# Reading an antibody interface with ParE

The target is the plasmid stabilization system protein ParE from Acidobacteriota: MRIVWTESAADDLASIVEHISEDSVEAARSVARAIFAGVLNLRQMPHVGRKRSADNSRELVFAPWPYVVLYEVSGDRIYVKAIRHTSRDWSR

The starting binder is an antibody Fv of 234 residues: VH: QVQLVQSGAEVKKPGASVKVSCKASGYTFTKYDIHWVRQAPGQGLEWMGYINPKSGNTKYAQNFQDRVTMTRDTSISTAYMELSRLRSDDTAVYYCARGFRGLLFPFILAYWGQGTTVTVSS VL: DIVMSQSPSSLSASVGDRVTITCKSSQSILDEFLGLPSNAWYQQKPGKSPKLLIYWAYSLQSGVPDRFSGSGSGTDFTLTISSLQPEDFATYYCQQSASPITFGQGTKLEIK

In silico complex, binder last:
């Protein structure tokens, strides 16, 4: 499996890191590393994320952090499409 | 679409200077560093430095530090590279390239200009 | 500066062959902030600008065919083409971006 970061998802992550860095560079580093580690693990476990009902995408969660990675598995590729805040309706 | 369009080819004599432009379009110019990379005929890629278009801050490769100046004009989304005291071994194609994003992805050069041929001959 | 040493300098291969190009850095190239390998691979055809293929040792750039893969850690990195196609004959460059940017000297891949 091959990871493909869309420019939109890279921009989302950069914006999240920049925002958190205003208060704590170390917290920003921890969030970034957690997201990258979780995305890398998709190479071994591509279907671990929850399937979304609205499209073919899946959500990878990063508790305790309030972020999800939206991704899609297509052939031998994993497209990292977006990173979103988790405070919405689909949570418990 | 992201595009980087460079100025045309130049012929210079030794001792002169050259200033190459790189006009960016299809994205927010100030969000991404602009890198300059050159390639002499039959040779590999050589990184020259970058400019942060928002701040104007630069970082130059050690062997260009005393001869290169990188600038930008944010009002026209254009970066510039000036190389002074030209020698015949500065004959090369000069590329501008854009990174992904500053803090996390600064040096992944995803988008490249078409290149500018600079010929230095007597 | 961190030196990137590519091997081989040139390579002849046939369509359908599996090709591996290696690159060694003079020191670890882990990105200090992310803890990821700061290795990228570029393809360049004559008269054209370089094209990004692989970044962070493993990640494919959008639009790059599945036959391209990257691997490595620490100081040793590889680019693999699993089944060579006619359009893959080009020069390939590895890159480090840990401090600041250096490229390998290139590997010219030619048709046998």
């Amino acid at each position: 499996m091959r990871i493909v970061w869309t420019e939109s998802a890279a921009d989302d992550l950069a914006s999240i890191v920049e925002h958190i860095s205003e208060d704590s560079v170390e917290a920003a580093r921890s969030v970034a590393r957690a997201i990258f580690a979780g995305v890398l693990n998709l190479r071994q476990m591509p279907h671990v994320g929850r399937k979304r009902s609205a499209d073919n995408s899946r959500e990878l969660v990063f508790a305790p952090w309030p972020y999800v990675v939206l991704y899609e598995v297509s052939g031998d590729r994993i497209y990292v499409k977006a990173i979103r805040h988790t405070s919405r309706d689909w949570s418990r | 679409q992201v595009q980087l369009v460079q100025s045309g080819a130049e012929v210079k004599k030794p001792g002169a200077s050259v200033k190459v432009s790189c006009k960016a379009s299809g994205y927010t110019f100030t969000k991404y560093d602009i890198h300059w990379v050159r390639q002499a005929p039959g040779q590999g890629l050589e990184w020259m430095g970058y400019i942060n278009p928002k701040s104007g801050n630069t970082k130059y490769a050690q062997n260009f530090q005393d001869r290169v100046t990188m600038t930008r004009d944010t009002s026209i989304s254009t970066a510039y590279m000036e190389l002074s005291r030209l020698r015949s071994d500065d004959t090369a194609v000069y590329y501008c390239a854009r990174g992904f994003r500053g803090l996390l992805f600064p040096f992944i050069l995803a988008y490249w200009g078409q290149g500018t041929t600079v010929t230095v001959s007597s | 500066d961190i030196v990137m040493s590519q091997s081989p300098s040139s390579l002849s291969a046939s369509v359908g062959d599996r090709v591996t190009i290696t690159c060694k850095s003079s020191q670890s190239i882990l990105d200090e902030f992310l803890g990821l390998p700061s290795n990228a691979w570029y393809q360049q055809k004559p008269g054209k600008s370089p094209k990004l293929l692989i970044y962070w040792a493993y990640s494919l750039q959008s639009g790059v065919p599945d036959r391209f893969s990257g691997s490595g850690s620490g100081t040793d990195f590889t680019l693999t083409i699993s089944s060579l196609q006619p359009e893959d004959f080009a020069t390939y460059y590895c890159q480090q971006s840990a401090s600041p940017i250096t490229f390998g000297q290139g590997t010219k891949l030619e048709i046998k």

The site on ParE has a helical part and a strand part. One helix presents acidic Glu7, Asp11 and Glu18 alongside nonpolar Ala10, Leu13, Ala14 and Val17. Another helical stretch supplies Arg33, Phe36, Leu40 and Arg43, while the strands contribute Arg2 through Trp5, and Arg77. At the start, the binder's CDR-H3 lies against the acidic helix, CDR-L1 reaches Arg33 and Phe36, and CDR-L2 and nearby framework meet the strands.

Binder residues are marked VH or VL, and unmarked residues belong to ParE. Numbering is sequential along each chain. All structures and binding effects here come from calculation, not from experiment. Each trial makes one or more swaps in the baseline, meaning the best design so far, and is judged against it.

## CDR-H3 and the acidic helix

Trial 1 makes VH R98H, and the design is predicted to bind worse. In the baseline, VH Arg98 at the base of CDR-H3 forms a salt bridge with Glu7. With histidine there, the binder cannot be placed reliably, so there are no new contacts to inspect. Histidine is shorter and mostly uncharged at neutral pH, which plausibly makes it a poorer partner for the carboxylate.

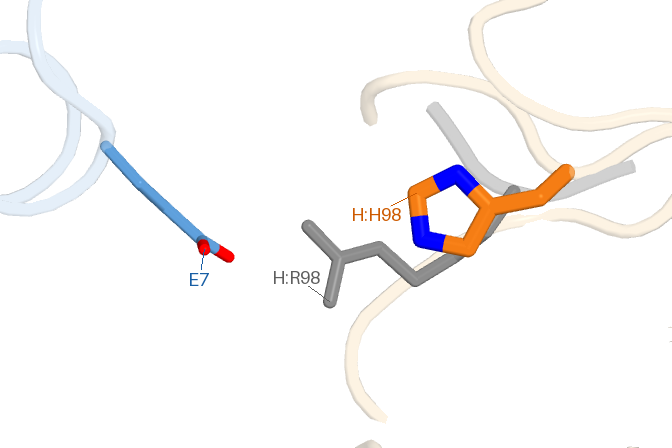
VH R98H is shown near Glu7, with the old side chain in gray, the new one in orange and the target residue in blue. Each close-up shows one of several predicted models, with close polar atoms joined by dashes; the text goes by what most predictions agree on, which may be fewer bonds.

Trial 2 combines VH R101E + VH L104M + VL L34V + VL L36D, and the calculation disfavors the set. Beforehand, VH Arg101 rests on Ala14, hydrogen bonds to Ser15 and pairs with Glu18. VH Leu104 covers Leu13 and Val17, and both VL leucines, in CDR-L1, lie against Phe36. The variant yields no trustworthy pose. Putting one acid near Glu18 and another beside an aromatic ring could well be costly, but the blame cannot be assigned to any single swap.

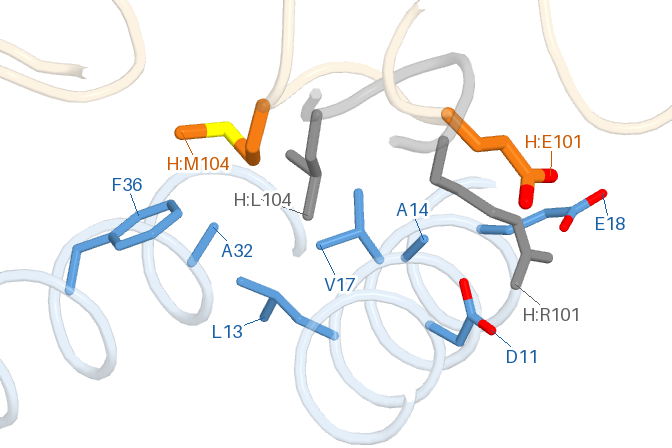
VH R101E and VH L104M appear with target residues including Leu13, Ala14, Val17 and Glu18.

## CDR-L2 and the strand edge

In trial 3, VL Y58E leaves predicted binding about the same, so it is not kept. VL Tyr58 in CDR-L2 lies against Arg43, and the glutamate replaces that packing with a salt bridge. Elsewhere, VL Phe33 gains contact with Val25 and Arg29, while VL Glu32 loses its backbone hydrogen bond to Arg33 and VL Trp56 leaves Trp5. A new salt bridge need not be a net gain, since charged groups must shed water to pair.

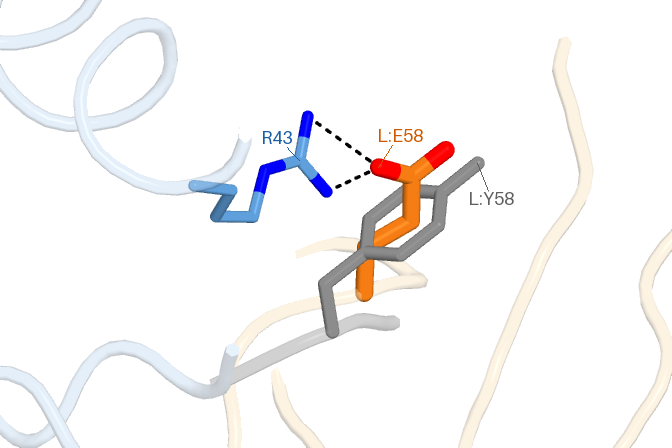
VL Y58E is drawn beside Arg43.

Trial 4 introduces VL S59A, and the modelled interface improves. VL Ser59, also in CDR-L2, only grazes Ile3 and Trp5, and the alanine only grazes Ile3. The new contacts arise on the other chain, where VH Arg101 meets Asp11 and VH Leu104 meets Phe36. Removing the hydroxyl may let the Fv sit a little differently, though the local contacts do not explain the gain. This design becomes the baseline.

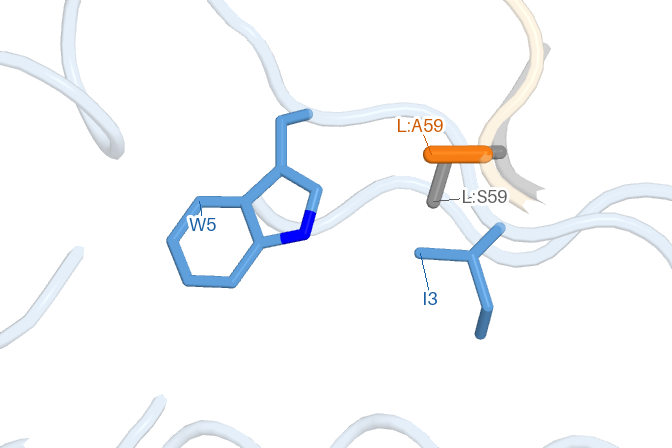
VL S59A is shown with Ile3 and Trp5.

## CDR-H3 and CDR-L1 across the helices

Trial 5 tests VH A110F, with essentially no change in predicted binding. Neither side chain holds a contact with ParE from this position late in CDR-H3. VH Arg101 loses its packing against Asp11, and VL Tyr55 loses its hydrogen bond to the Trp5 backbone. The added bulk finds no partner on the target, and the baseline stands.

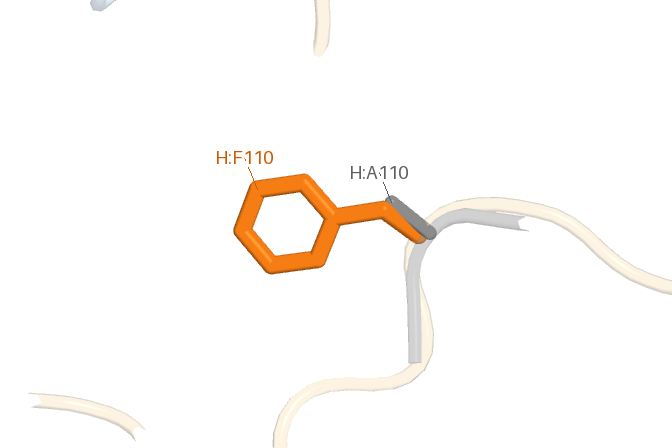
VH A110F is shown with no target residue near enough to draw.

Trial 6 makes VH L103K + VH L104F + VH A110F + VL L36I, and this combination is predicted to bind better. VH Leu103 has no lasting contact, whereas the lysine brushes Glu18. VH Leu104 touches Leu13, Val17 and Phe36, whereas the phenylalanine lies farther along the helix, on Val17 and Ser21. VH Phe110 still has no partner, and VL Ile36 keeps the leucine's contact with Phe36.

The surrounding loop also adjusts. VH Phe100 gains Ala14, VH Phe105 trades Ala10 for Ala14, and VH Gly102 makes a backbone hydrogen bond to Glu18. A better fit of CDR-H3 along the helix is a reasonable inference, but no individual swap can claim the credit. All four enter the baseline.

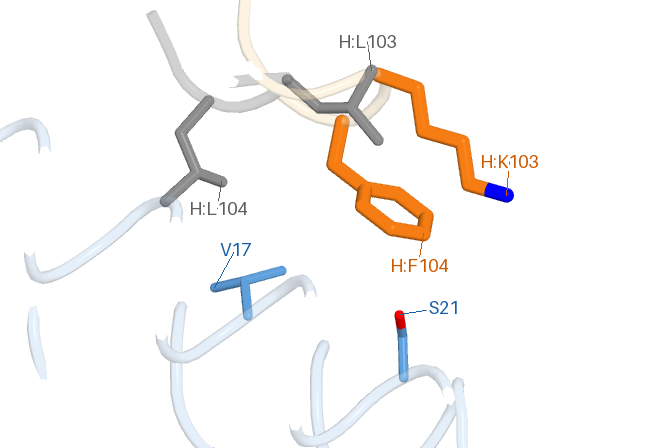
VH L104F and VH L103K are shown with Val17 and Ser21, the old binder being laid onto the new pose.

With VH F104E in trial 7, the modelled interface deteriorates. The glutamate still reaches Val17 but gives up the ring's contact with Ser21. It offers less nonpolar surface and brings a charge next to a valine, which probably explains why it suits this patch less well.

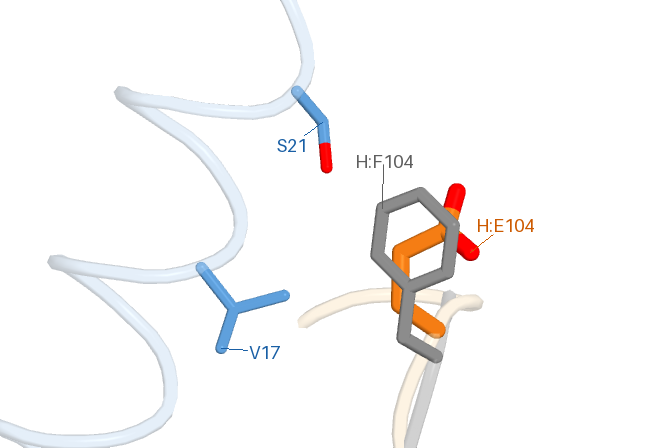
VH F104E is drawn against Val17 and Ser21.

Trial 8 turns to VL D31N, which the calculation favors. VL Asp31 in CDR-L1 has only a marginal contact with Arg33, and the similarly shaped but neutral asparagine has none that persists. The salt bridge from VH Arg101 to Asp11 disappears, as does the backbone hydrogen bond from VH Gly102 to Glu18. These contacts do not account for the improvement. The swap is carried forward.

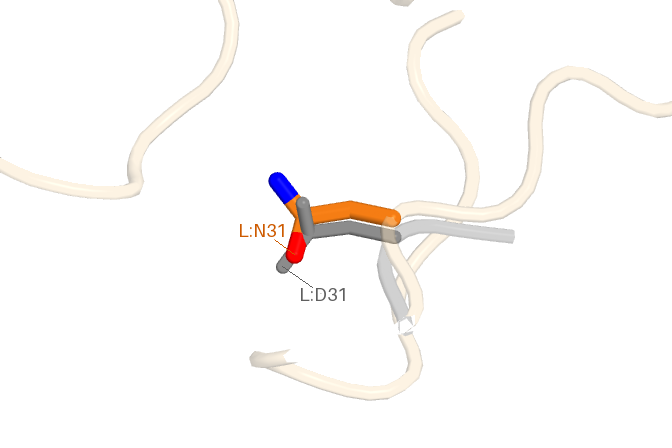
VL D31N appears without any target residue in drawing range.

## CDR-H2 and the flanks of CDR-H3

Trial 9 makes VH N57D, and the calculation is indifferent to it. This CDR-H2 position has no stable contact with ParE as either amide or acid. VH Arg101 regains its salt bridge with Asp11, but with no overall benefit, and the swap is left behind.

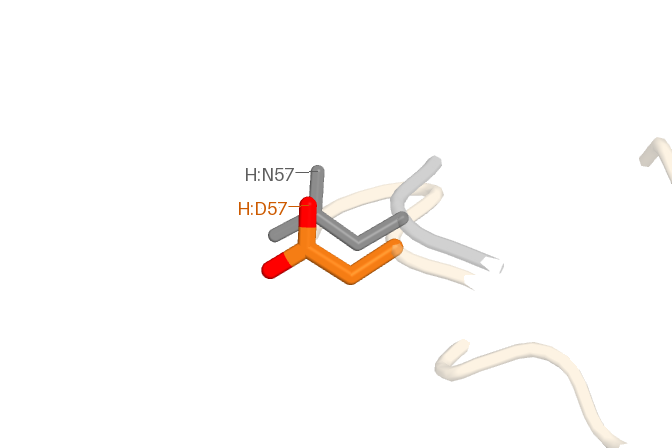
VH N57D is shown with no target residue close by.

In trial 10, VH F100G is predicted to bind about as well as the baseline. VH Phe100 in CDR-H3 covers Ala10 and Ala14, and glycine loses that packing with nothing in its place. A ring over small nonpolar residues looks useful, yet it appears dispensable here, for reasons the contacts do not reveal. The baseline retains the phenylalanine.

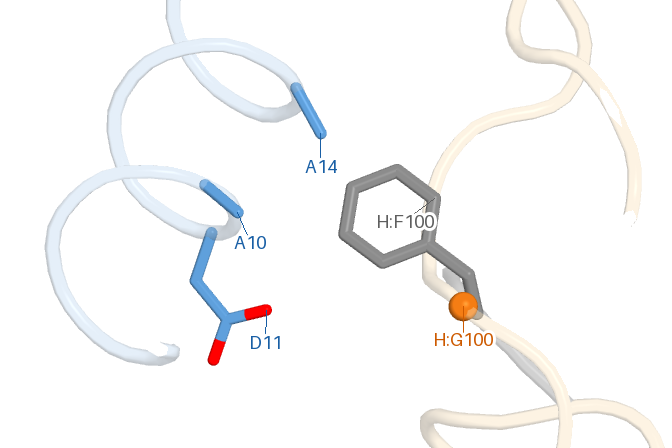
VH F100G is drawn with Ala10, Asp11 and Ala14.

Trial 11 brings in VH Y111P, which is expected to hurt. VH Tyr111, at the end of CDR-H3, hydrogen bonds to Glu7 in the starting design but only skims it in the current baseline. Proline makes no lasting contact, and packing is also lost between VH Phe100 and Ala14 and between VL Tyr58 and Ile3. Because proline restricts the backbone and lacks an amide hydrogen, a disturbed loop base may matter more than the faint contact it removes.

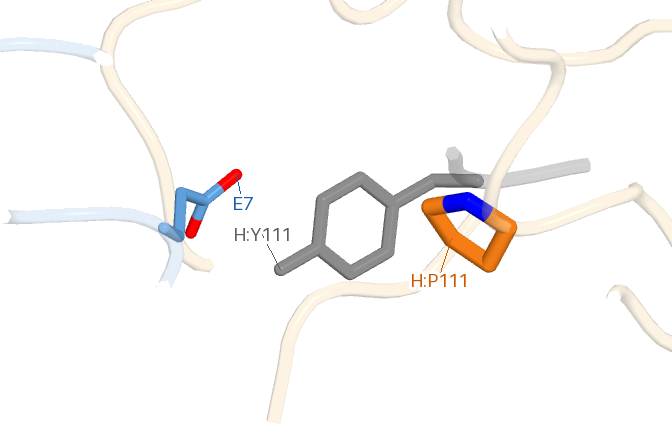
VH Y111P is shown near Glu7.

## The periphery of the VL loops

Trial 12 tests VL P37N, a swap that is expected to help. Neither residue at this CDR-L1 position engages ParE steadily, and the only contact change is that VL Ser69 comes off Arg2. Replacing proline might relax the loop that presents VL Leu34 and VL Ile36 to Phe36, but the contacts themselves offer no explanation. VL Asn37 joins the baseline.

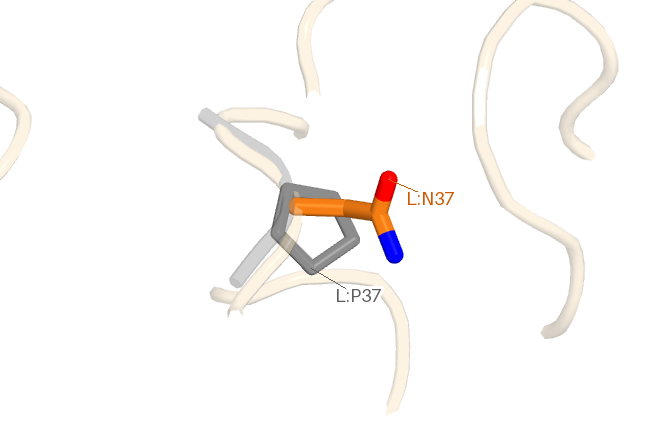
VL P37N is pictured with no target residue close enough to include.

For VL Q61R in trial 13, the modelled interface is neither better nor worse. VL Gln61 in CDR-L2 has no regular partner, and the longer arginine just reaches Val4. VL Trp56 picks up Ala10, and VL Ser69 returns to Arg2. The new positive charge pairs with no target acid, and the swap is not adopted.

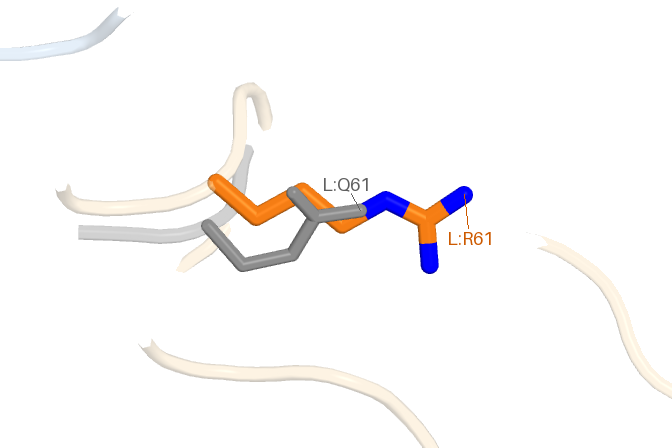
VL Q61R is shown with no target residue near enough to be drawn.

## The helical face and the loops around it

Trial 14 combines VH R98Y + VH F100L + VL G35E + VL I36M, and the design is predicted to bind far worse. VH Tyr98 makes a hydrogen bond to Glu7 where arginine makes a salt bridge. VH Leu100 sits on Ala10 and Asp11 instead of Ala10 and Ala14. In CDR-L1, VL Glu35 turns glycine's glancing contact with Arg33 into packing and a salt bridge, and VL Met36 stays on Phe36. VL Phe33 gains Val17, while VH Lys103 loses its packing against Glu18.

Losing the charge pair with Glu7 is a plausible contributor, consistent with trial 1, although the swaps cannot be separated here. The new salt bridge to Arg33 does not rescue the set.

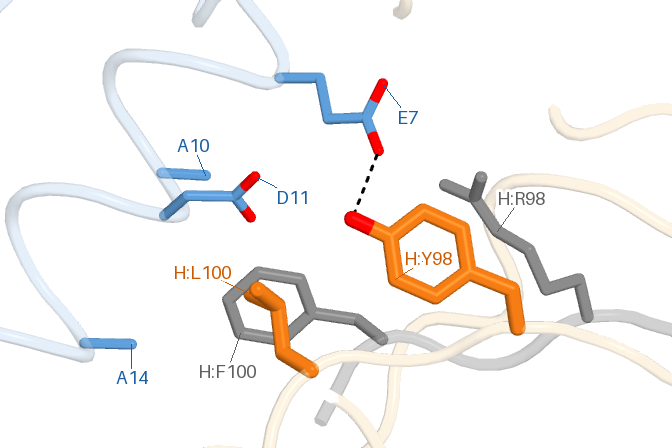
VH F100L and VH R98Y appear with Glu7, Ala10, Asp11 and Ala14.

Trial 15 repeats VH N57D, now in the baseline carrying VL Asn37, and predicted binding again holds level. The CDR-H2 residue remains without a steady partner before and after, and VL Ser69 regains contact with Arg2. The position thus seems to tolerate either side chain in both backgrounds, and the asparagine stays.

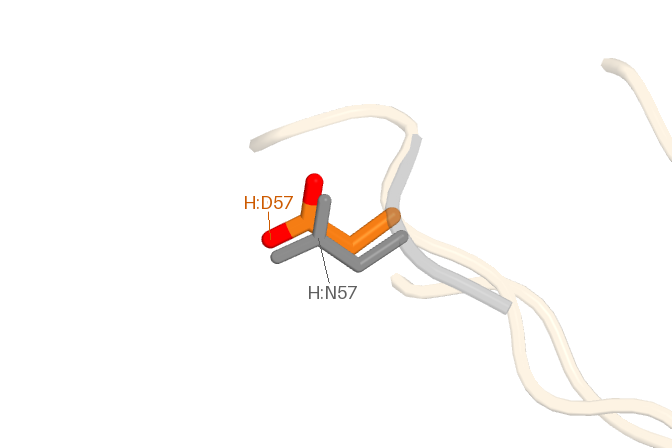
VH N57D is pictured with no target residue within drawing distance.

Trial 16 makes VH F105D, and the modelled interface deteriorates sharply. VH Phe105 in CDR-H3 nestles among Leu13, Ala14, Val17 and Phe36, spanning a nonpolar patch between the helices. Aspartate holds none of these contacts. VH Arg101 gains packing against Ala14 and a salt bridge with Glu18, but these do not compensate. Since this swap comes alone, it is good evidence that the position matters, most likely because a large ring can bury surface that a small, strongly hydrated carboxylate cannot.

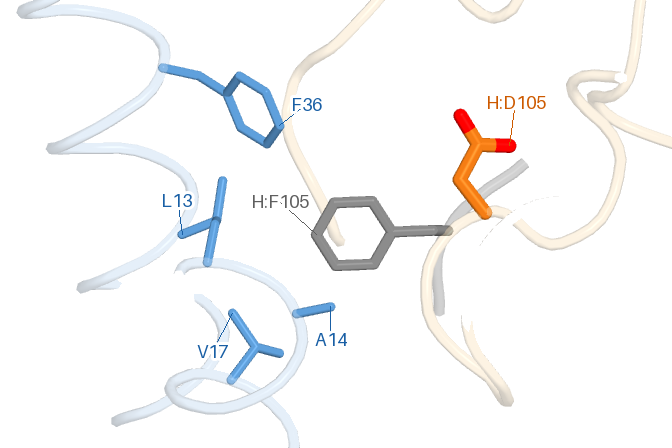
VH F105D is shown among Leu13, Ala14, Val17 and Phe36.

In trial 17, VL A98L is disfavored by the calculation. This CDR-L3 position has no persistent target contact with either side chain, although VH Lys103 loses its packing against Glu18. The larger leucine may crowd neighboring binder loops, but the contacts leave the cause uncertain.

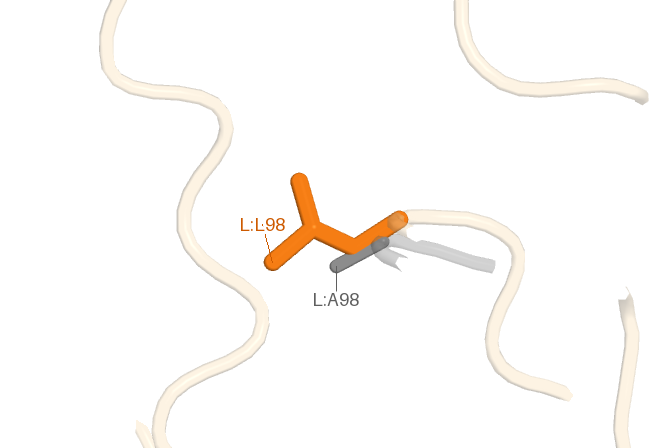
VL A98L appears with no target residue close enough to show.

Trial 18 makes VH F104K + VL L34E + VL W56M + VL Y58I, and the set is expected to hurt greatly. VH Lys104 keeps the ring's partners, Val17 and Ser21, and adds packing and a backbone hydrogen bond with Glu18. VL Glu34 abandons the leucine's place on Phe36 for a salt bridge with Arg33. In CDR-L2, VL Met56 touches Trp5 and Phe36 as the tryptophan does, and VL Ile58 contacts Phe36 and Leu40 instead of Ile3 and Leu40.

Elsewhere, VH Arg101 gains a hydrogen bond to Ser15, VH Phe110 reaches Glu7, and VH Lys103 exchanges packing for a backbone hydrogen bond at Glu18. However, VH Phe105 leaves Phe36, and VL Glu32 loses its backbone hydrogen bond to Arg33. One reading is that the added polar contacts cannot repay disrupted packing around Phe36, though no swap is isolated.

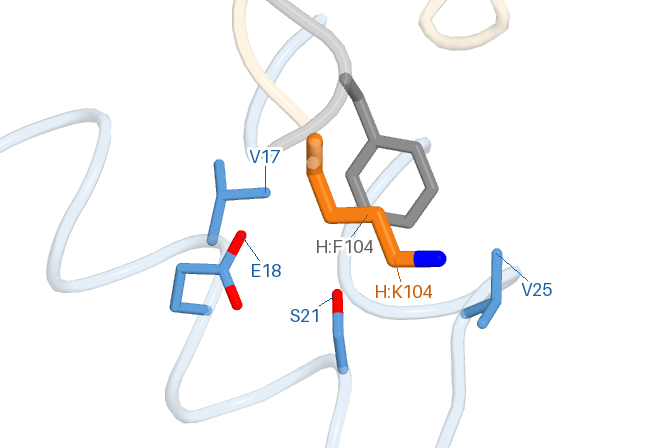
VH F104K is drawn with Val17, Glu18, Ser21 and Val25.

## The interface as a whole

The best design overall is the baseline established in trial 12: VH: QVQLVQSGAEVKKPGASVKVSCKASGYTFTKYDIHWVRQAPGQGLEWMGYINPKSGNTKYAQNFQDRVTMTRDTSISTAYMELSRLRSDDTAVYYCARGFRGKFFPFILFYWGQGTTVTVSS VL: DIVMSQSPSSLSASVGDRVTITCKSSQSILNEFLGINSNAWYQQKPGKSPKLLIYWAYALQSGVPDRFSGSGSGTDFTLTISSLQPEDFATYYCQQSASPITFGQGTKLEIK

It carries VH L103K + VH L104F + VH A110F + VL D31N + VL L36I + VL P37N + VL S59A. It is predicted to bind far better than the start, and its interface is modelled with confidence.

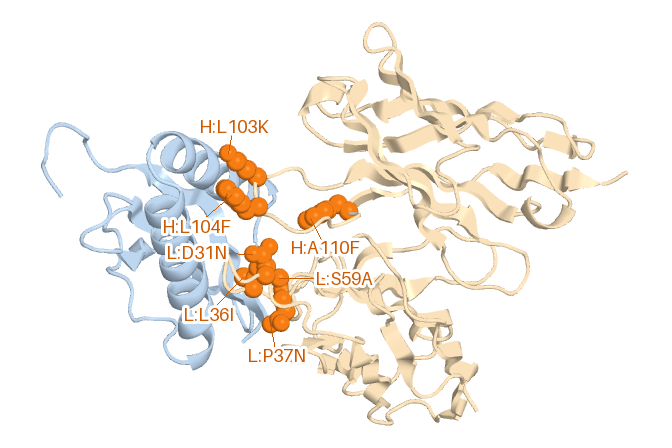
The whole final complex is shown with ParE in pale blue, the binder in pale orange and the side chains that differ from the start as orange spheres.

Against ParE, the predictions favor a nonpolar center with complementary charges around it. The clearest requirements are a large hydrophobic side chain like VH Phe105 among Leu13, Ala14, Val17 and Phe36, and a long positive one like VH Arg98 at Glu7. VH Phe104 is preferred to an acid over Val17 and Ser21, whereas the ring of VH Phe100 appears optional.

Other features are supported by the final model more than by isolated swaps. VL Leu34, VL Ile36 and VL Trp56 surround Phe36 with nonpolar surface. VH Lys31 and VH Tyr32 engage Asp11, and VL Glu32 pairs with Arg33. Along the strands, VL Tyr55 and VL Leu60 hydrogen bond to the target backbone, and VL Asp66 pairs with Arg77.

At the margins, the predictions favor VL Ala59, VL Asn31 and VL Asn37, although these make little or no direct contact. They argue against acids at VH positions 104 and 105, histidine at VH 98, proline at VH 111 and leucine at VL 98. They also give no reason to pursue new salt bridges at the expense of the packing around Val17 and Phe36.